Side-chain substitutions in a minibinder against a putative periplasmic protein

Target, a putative periplasmic protein from Gammaproteobacteria: MSQRDMNQCAGIDYKKAESELFRVITEINKLYKDEEKFLVNLEKSQRNWEAQLELDLDLKFPRAGDPMYYGSIFPMCYSGYKTRLTLQRIAFLKEWLIGSREGEVCSGSIMNEYYIKNAKE

Starting binder, 69 residues: DDDDESEDEIIDRIVEEVADLLEEFGGKNPKARRAFASLVARFLLRQNGVSEDFAEEVVERALEVFARR

Backbone model:
Amino acid sequence: MSQRDMNQCAGIDYKKAESELFRVITEINKLYKDEEKFLVNLEKSQRNWEAQLELDLDLKFPRAGDPMYYGSIFPMCYSGYKTRLTLQRIAFLKEWLIGSREGEVCSGSIMNEYYIKNAKE
Amino acid sequence: DDDDESEDEIIDRIVEEVADLLEEFGGKNPKARRAFASLVARFLLRQNGVSEDFAEEVVERALEVFARR
């Protein structure tokens, strides 16, 4: 497998993570469709997270604009780091799909897991 | 040919896709509906390699399409 092939695979992995983030967000919107304040805040949170992702990539790879600085492995490294940060965001948002346990006192806007199960039925 | 789809044609298709998603997943609340449209418009623009600067136009057009359905 060449470096070009590895760079392409890393790009495909990122596209898969981005698609999963989209799926999670659409599922949250479906389950929380009556929660106006939460859904408005979800959009703001996601918009700012996208901006922060770009800044964190700049922080990690400040010489990305120089094609010779990081070498031919760079596209794989960049896509891999972007994927890692995206998977962390997905895990955070999945908390709203998993739901809170009975008796959990710090659940906030997260629906009770029993209610989520019954909403799918 | 899919390779020859213009940027305007891509944006038009994304507008219809956002309207479809609003029908399927959007709620009754206008503010929440707009927020969702903003989220999905940005995702679809990125996935199609189109500038997210078009997001506001896509949202407004998709909400108009949705309202007429």

The site is largely helical. Target Phe22 and Leu39 offer nonpolar surface among polar and charged residues, including Glu18, Asn29, Glu36, Glu43, Arg47 and Glu50. The binder meets it with helix 2 and the preceding loop. All structures and outcomes here are computed, and none rests on a measured affinity. Each trial modifies the baseline, the best design so far.

Trial 1 makes Gly26→Arg + Ala32→Lys, and predicted affinity turns out far lower. In the baseline, loop residue Gly26 grazes target Asn29, and Ala32 in helix 2 rests against target Leu39. The variant cannot be placed reliably on the target. Long, charged side chains may not fit here, but neither substitution is tested alone.

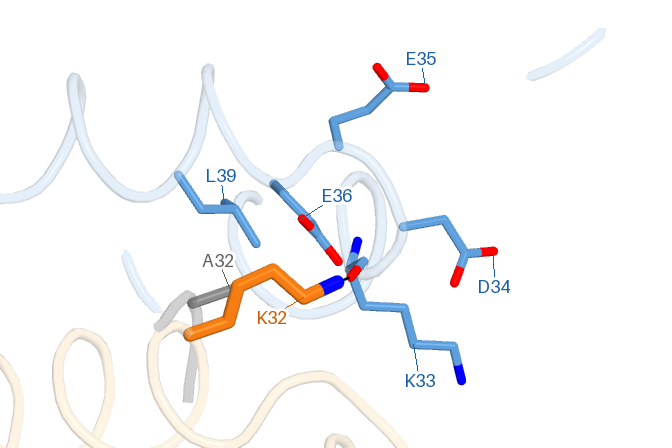
Ala32→Lys near target Lys33, Glu36 and Leu39, with the old side chain gray, the new one orange and target residues blue. The close-ups each come from a single predicted structure, whose polar contacts are dashed; some don't hold up in repeat predictions, and the text doesn't count them.

In trial 2, Lys31→Ala + Ser38→Asp is set against the baseline, and its modelled binding is inferior. Both positions lie in helix 2. Lys31 leans on target Glu36, whereas alanine only brushes target Val40. Ser38 hydrogen-bonds to target Glu43 and Arg47; aspartate forms a salt bridge with the arginine but brings negative charge beside the glutamate, which also loses its salt bridge to binder Arg42. Repulsion and lost packing may both contribute.

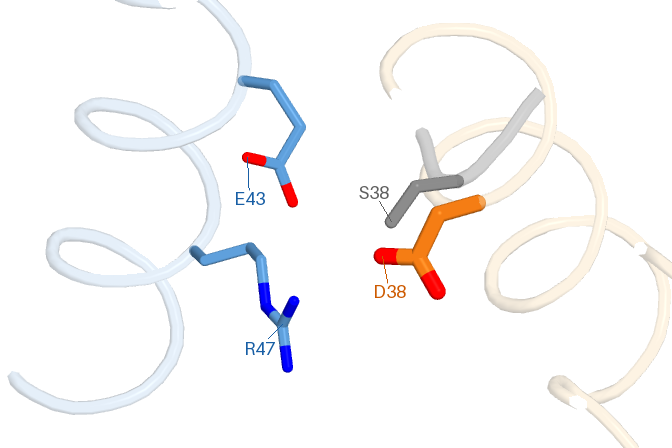
Ser38→Asp with target Glu43 and Arg47.

Trial 3, Val40→Trp in helix 2, is predicted to weaken binding. Tryptophan keeps valine's contact with target Phe22, reaches target Asn29 and hydrogen-bonds to target Thr26. However, binder Phe36 shifts off that threonine, and the backbone hydrogen bond between binder Phe25 and target Asn29 disappears. The large ring seems to gain its contacts at its neighbours' expense.

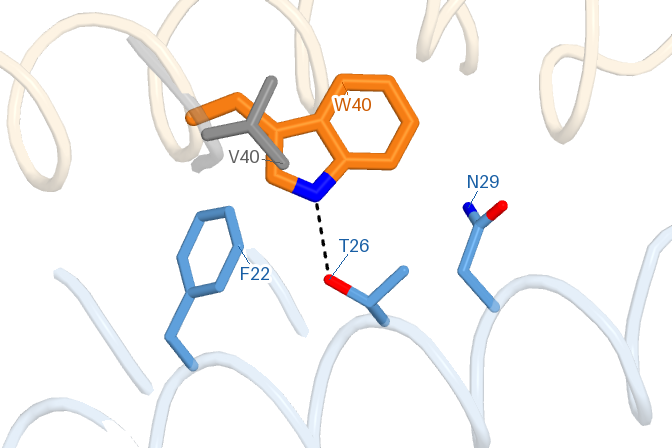
Val40→Trp with target Phe22, Thr26 and Asn29.

Following Ala35→Leu in trial 4, computed affinity is lower. This helix 2 alanine sits against target Glu43, while leucine meets target Val40 instead. The binder loop loses hydrogen bonds to target Asn29 and Glu36, suggesting that the added bulk disturbs how the binder sits.

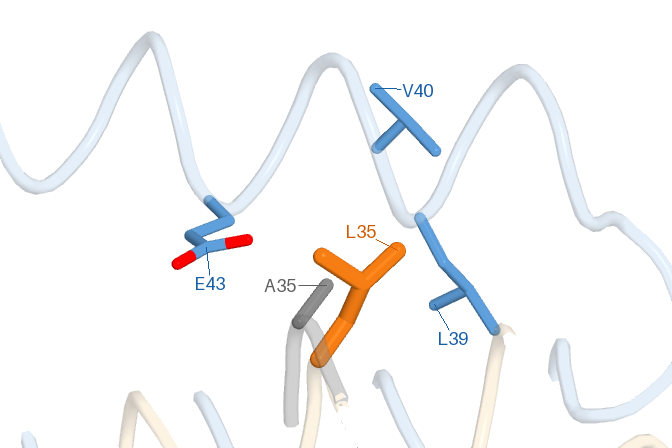
Ala35→Leu with target Leu39, Val40 and Glu43.

Trial 5 compares Phe43→His with the baseline and finds predicted binding indistinguishable. From helix 2, either ring lies against target Glu18 and Phe22, so a flat but more polar side chain appears able to do the same job.

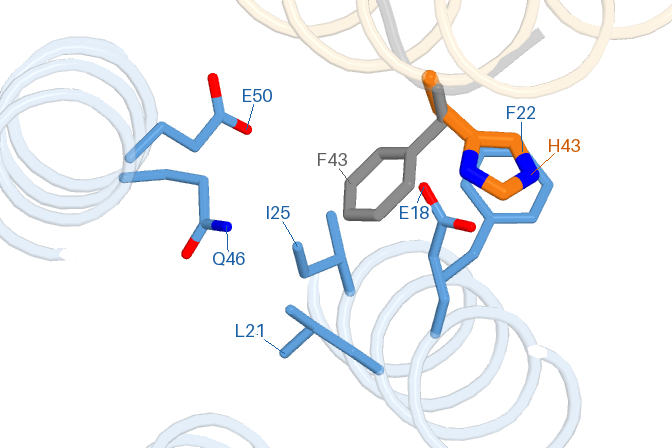
Phe43→His with target Glu18, Phe22 and surrounding residues.

In trial 6, Val40→Met + Phe43→Ile weakens modelled binding. Methionine retains the contact with target Phe22 and adds target Ile25. Isoleucine also touches target Phe22 but lacks the ring's contact with target Glu18. Either extra bulk at binder position 40 or the missing ring could be responsible.

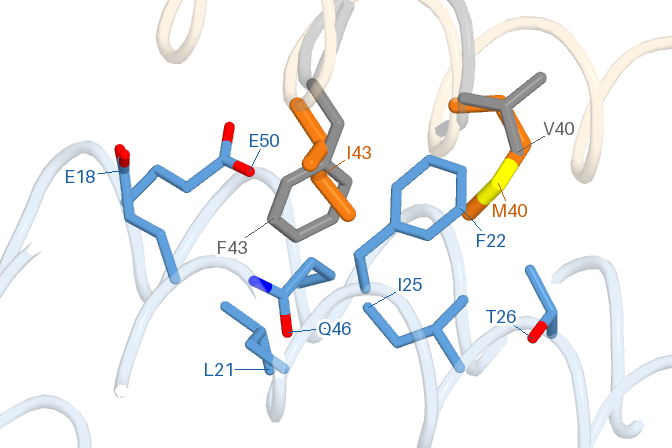
Val40→Met + Phe43→Ile with target residues including Glu18, Phe22 and Ile25.

Trial 7 makes Phe43→Asp, and expected affinity is far lower. The original ring covers target Glu18 and Phe22, whereas the variant has no dependable bound arrangement. Aspartate probably both removes packing surface and puts negative charge near target glutamates.

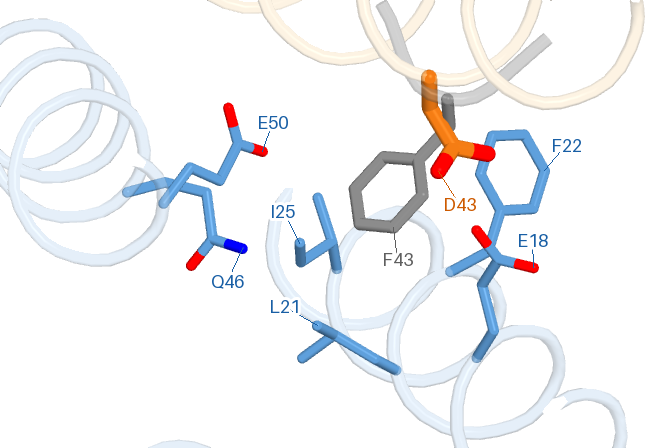
Phe43→Asp with target residues including Glu18, Phe22 and Glu50.

In trial 8, Gly27→Leu proves far superior to the baseline in predicted binding. The loop glycine scarcely reaches target Lys33, but leucine packs against it, plausibly along the nonpolar stem of the lysine. Binder Phe25 trades its backbone hydrogen bond with target Asn29 for packing, and binder Lys31 leaves target Glu36. The variant becomes the baseline.

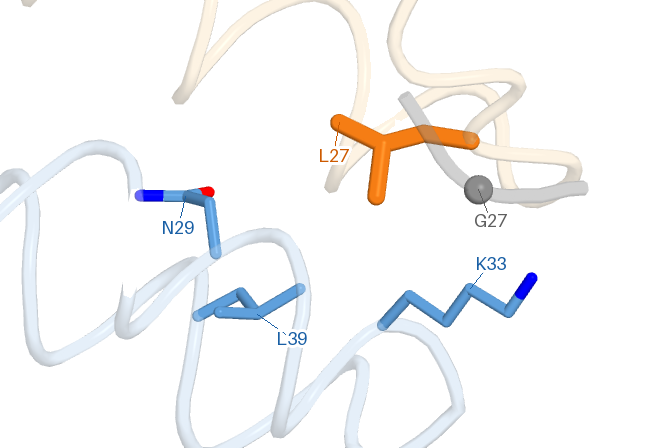
Gly27→Leu with target Asn29, Lys33 and Leu39.

Trial 9, Val40→Ala, leaves computed binding about as it is. Alanine still touches target Phe22, now joined by binder Leu21 and Phe36, and binder Glu24 gains a salt bridge to target Lys30. These additions may simply offset the smaller side chain. The baseline keeps valine.

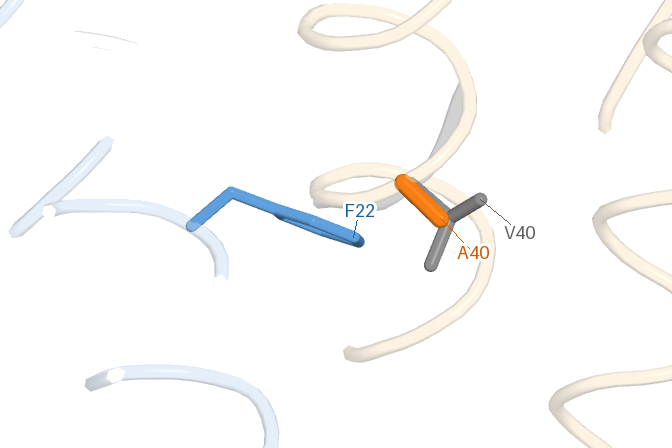
Val40→Ala with target Phe22.

Following Phe25→Pro + Asn29→Ser in the binder loop, trial 10 gives higher predicted affinity. Proline keeps phenylalanine's contacts with target Asn29 and Lys30 but not Thr26. Serine, like the asparagine it replaces, touches and hydrogen-bonds to target Glu36. Binder Lys31 returns to that glutamate, while binder Leu39 leaves target Ile25. Proline may steady the loop, although the two effects cannot be separated. Both substitutions are carried forward.

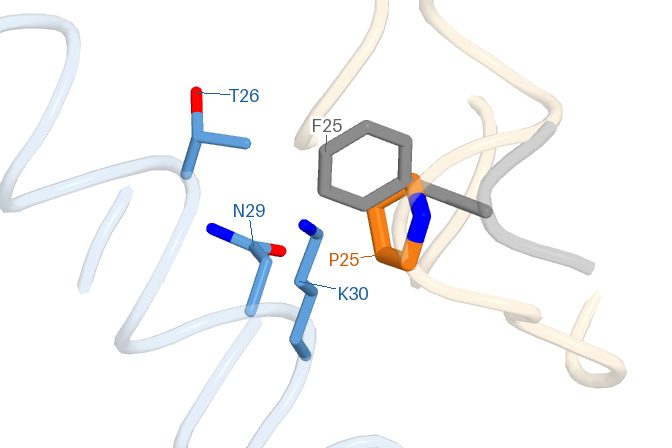
Phe25→Pro with target Thr26, Asn29 and Lys30.

Trial 11 sets Ser38→Asp + Arg42→Tyr against the baseline, and modelled binding is indistinguishable. Aspartate gives up serine's hydrogen bonds and sits against the like-charged target Glu43. Further along helix 2, tyrosine stays on target Arg47 but forfeits arginine's salt bridges to target Glu43 and Glu50. Relief of repulsion, between binder Arg42 and target Arg47 and between binder Glu52 and target Glu50, may compensate. Neither substitution is kept.

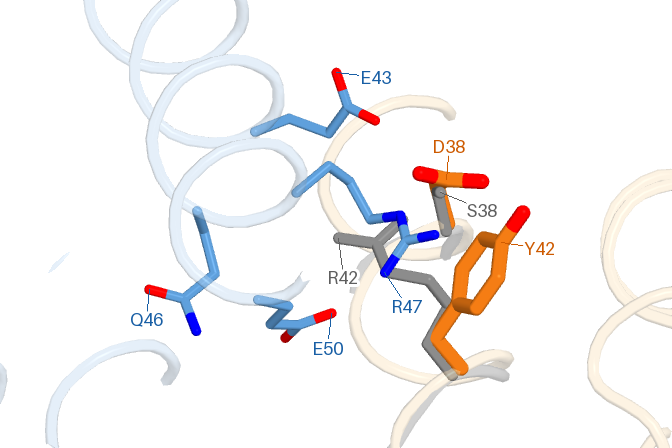
Ser38→Asp + Arg42→Tyr with target Glu43, Gln46, Arg47 and Glu50.

In trial 12, Ser38→His + Gln47→Ala leaves predicted binding essentially as is. Histidine rests on target Glu43 without serine's hydrogen bonds, and alanine drops the faint contact that Gln47, in helix 2, makes with target Lys15 and Ser19. Those interactions appear dispensable in this combination, and the baseline stands.

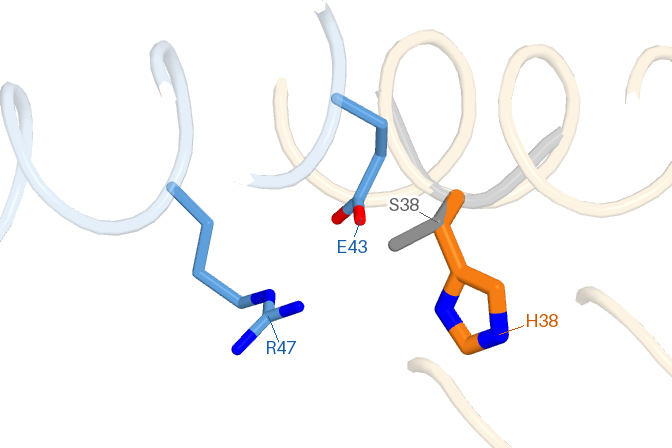
Ser38→His with target Glu43 and Arg47.

Trial 13 makes Pro25→Glu + Arg42→Ser, and computed affinity turns out lower. Glutamate loses proline's contact with target Asn29 but touches target Thr26 and Lys30, hydrogen-bonding to the lysine's backbone. Serine replaces arginine's salt bridges and packing with a hydrogen bond to target Arg47. Since trial 11 tolerates losing those bridges, a looser loop or reduced packing at binder position 42 may be the likelier cause.

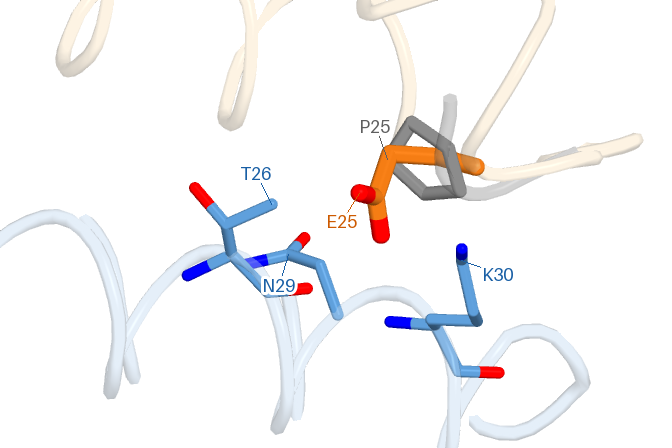
Pro25→Glu with target Thr26, Asn29 and Lys30.

In trial 14, Phe43→Tyr + Ala55→Val is on a par with the baseline in expected binding. Tyrosine meets target Glu18, Ser19 and Phe22 just as phenylalanine does, consistent with a preference for a ring. Binder position 55, in helix 3, makes no lasting target contact with either side chain. The pair is not retained.

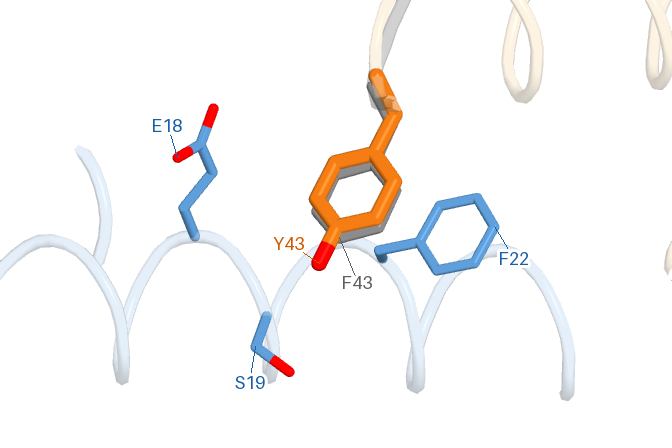
Phe43→Tyr with target Glu18, Ser19 and Phe22.

Trial 15, Val40→Ala on the baseline that now carries Pro25 and Ser29, strengthens predicted binding. Alanine keeps the contact with target Phe22, binder Phe36 again joins it, and binder Arg46 gains packing against target Glu18. The smaller residue may let helix 2 settle closer. The contrast with trial 9 suggests a dependence on the loop sequence, though the contacts do not show how. Ala40 enters the baseline.

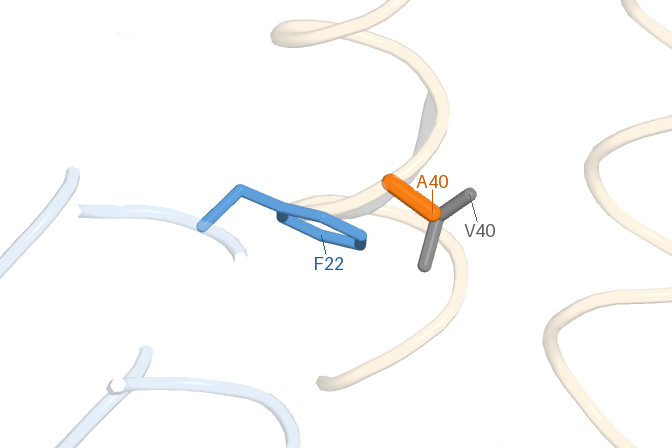
Val40→Ala beside target Phe22.

Following Leu27→Asn in trial 16, modelled affinity is lower. Asparagine hydrogen-bonds to target Asn29 instead of covering target Lys33, and binder Pro25 comes away from target Asn29 and Lys30. Binder Lys28 takes up contact with target Lys33 and forms a salt bridge with target Asp34, but this apparently does not replace the lost nonpolar packing.

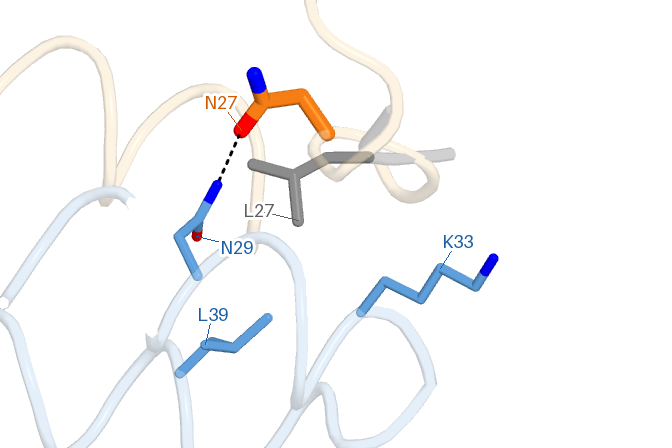
Leu27→Asn with target Asn29, Lys33 and Leu39.

The best design is that of trial 15, which carries Phe25→Pro + Gly27→Leu + Asn29→Ser + Val40→Ala and is predicted to bind far better than the start.

Its sequence: DDDDESEDEIIDRIVEEVADLLEEPGLKSPKARRAFASLAARFLLRQNGVSEDFAEEVVERALEVFARR

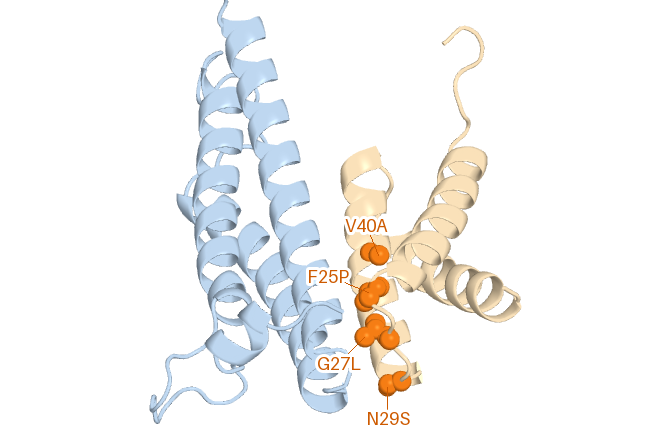
The whole final complex, with the target pale blue, the binder pale orange and side chains that differ from the start as orange spheres.

The predictions favor a binder whose loop lies closely against this target. Leucine at binder position 27, against target Lys33, gives the clearest single gain and outperforms both glycine and asparagine. Binder Pro25 and Ser29 are favored as a pair, with proline on target Asn29 and Lys30 and serine hydrogen-bonded to target Glu36.

Along binder helix 2, they favor small side chains at 35 and 40, and possibly 32, with an aromatic ring at 43, where phenylalanine, histidine and tyrosine all serve against target Glu18 and Phe22. Binder Phe36, Leu39 and Arg46 also carry the interface but are never varied. Binder Ser38 and Arg42 suit the charged patch of target Glu43, Arg47 and Glu50, though some replacements are tolerated. The predictions disfavor added bulk at binder positions 35 and 40, and most strongly aspartate at 43 or the combination of long positive side chains at 26 and 32.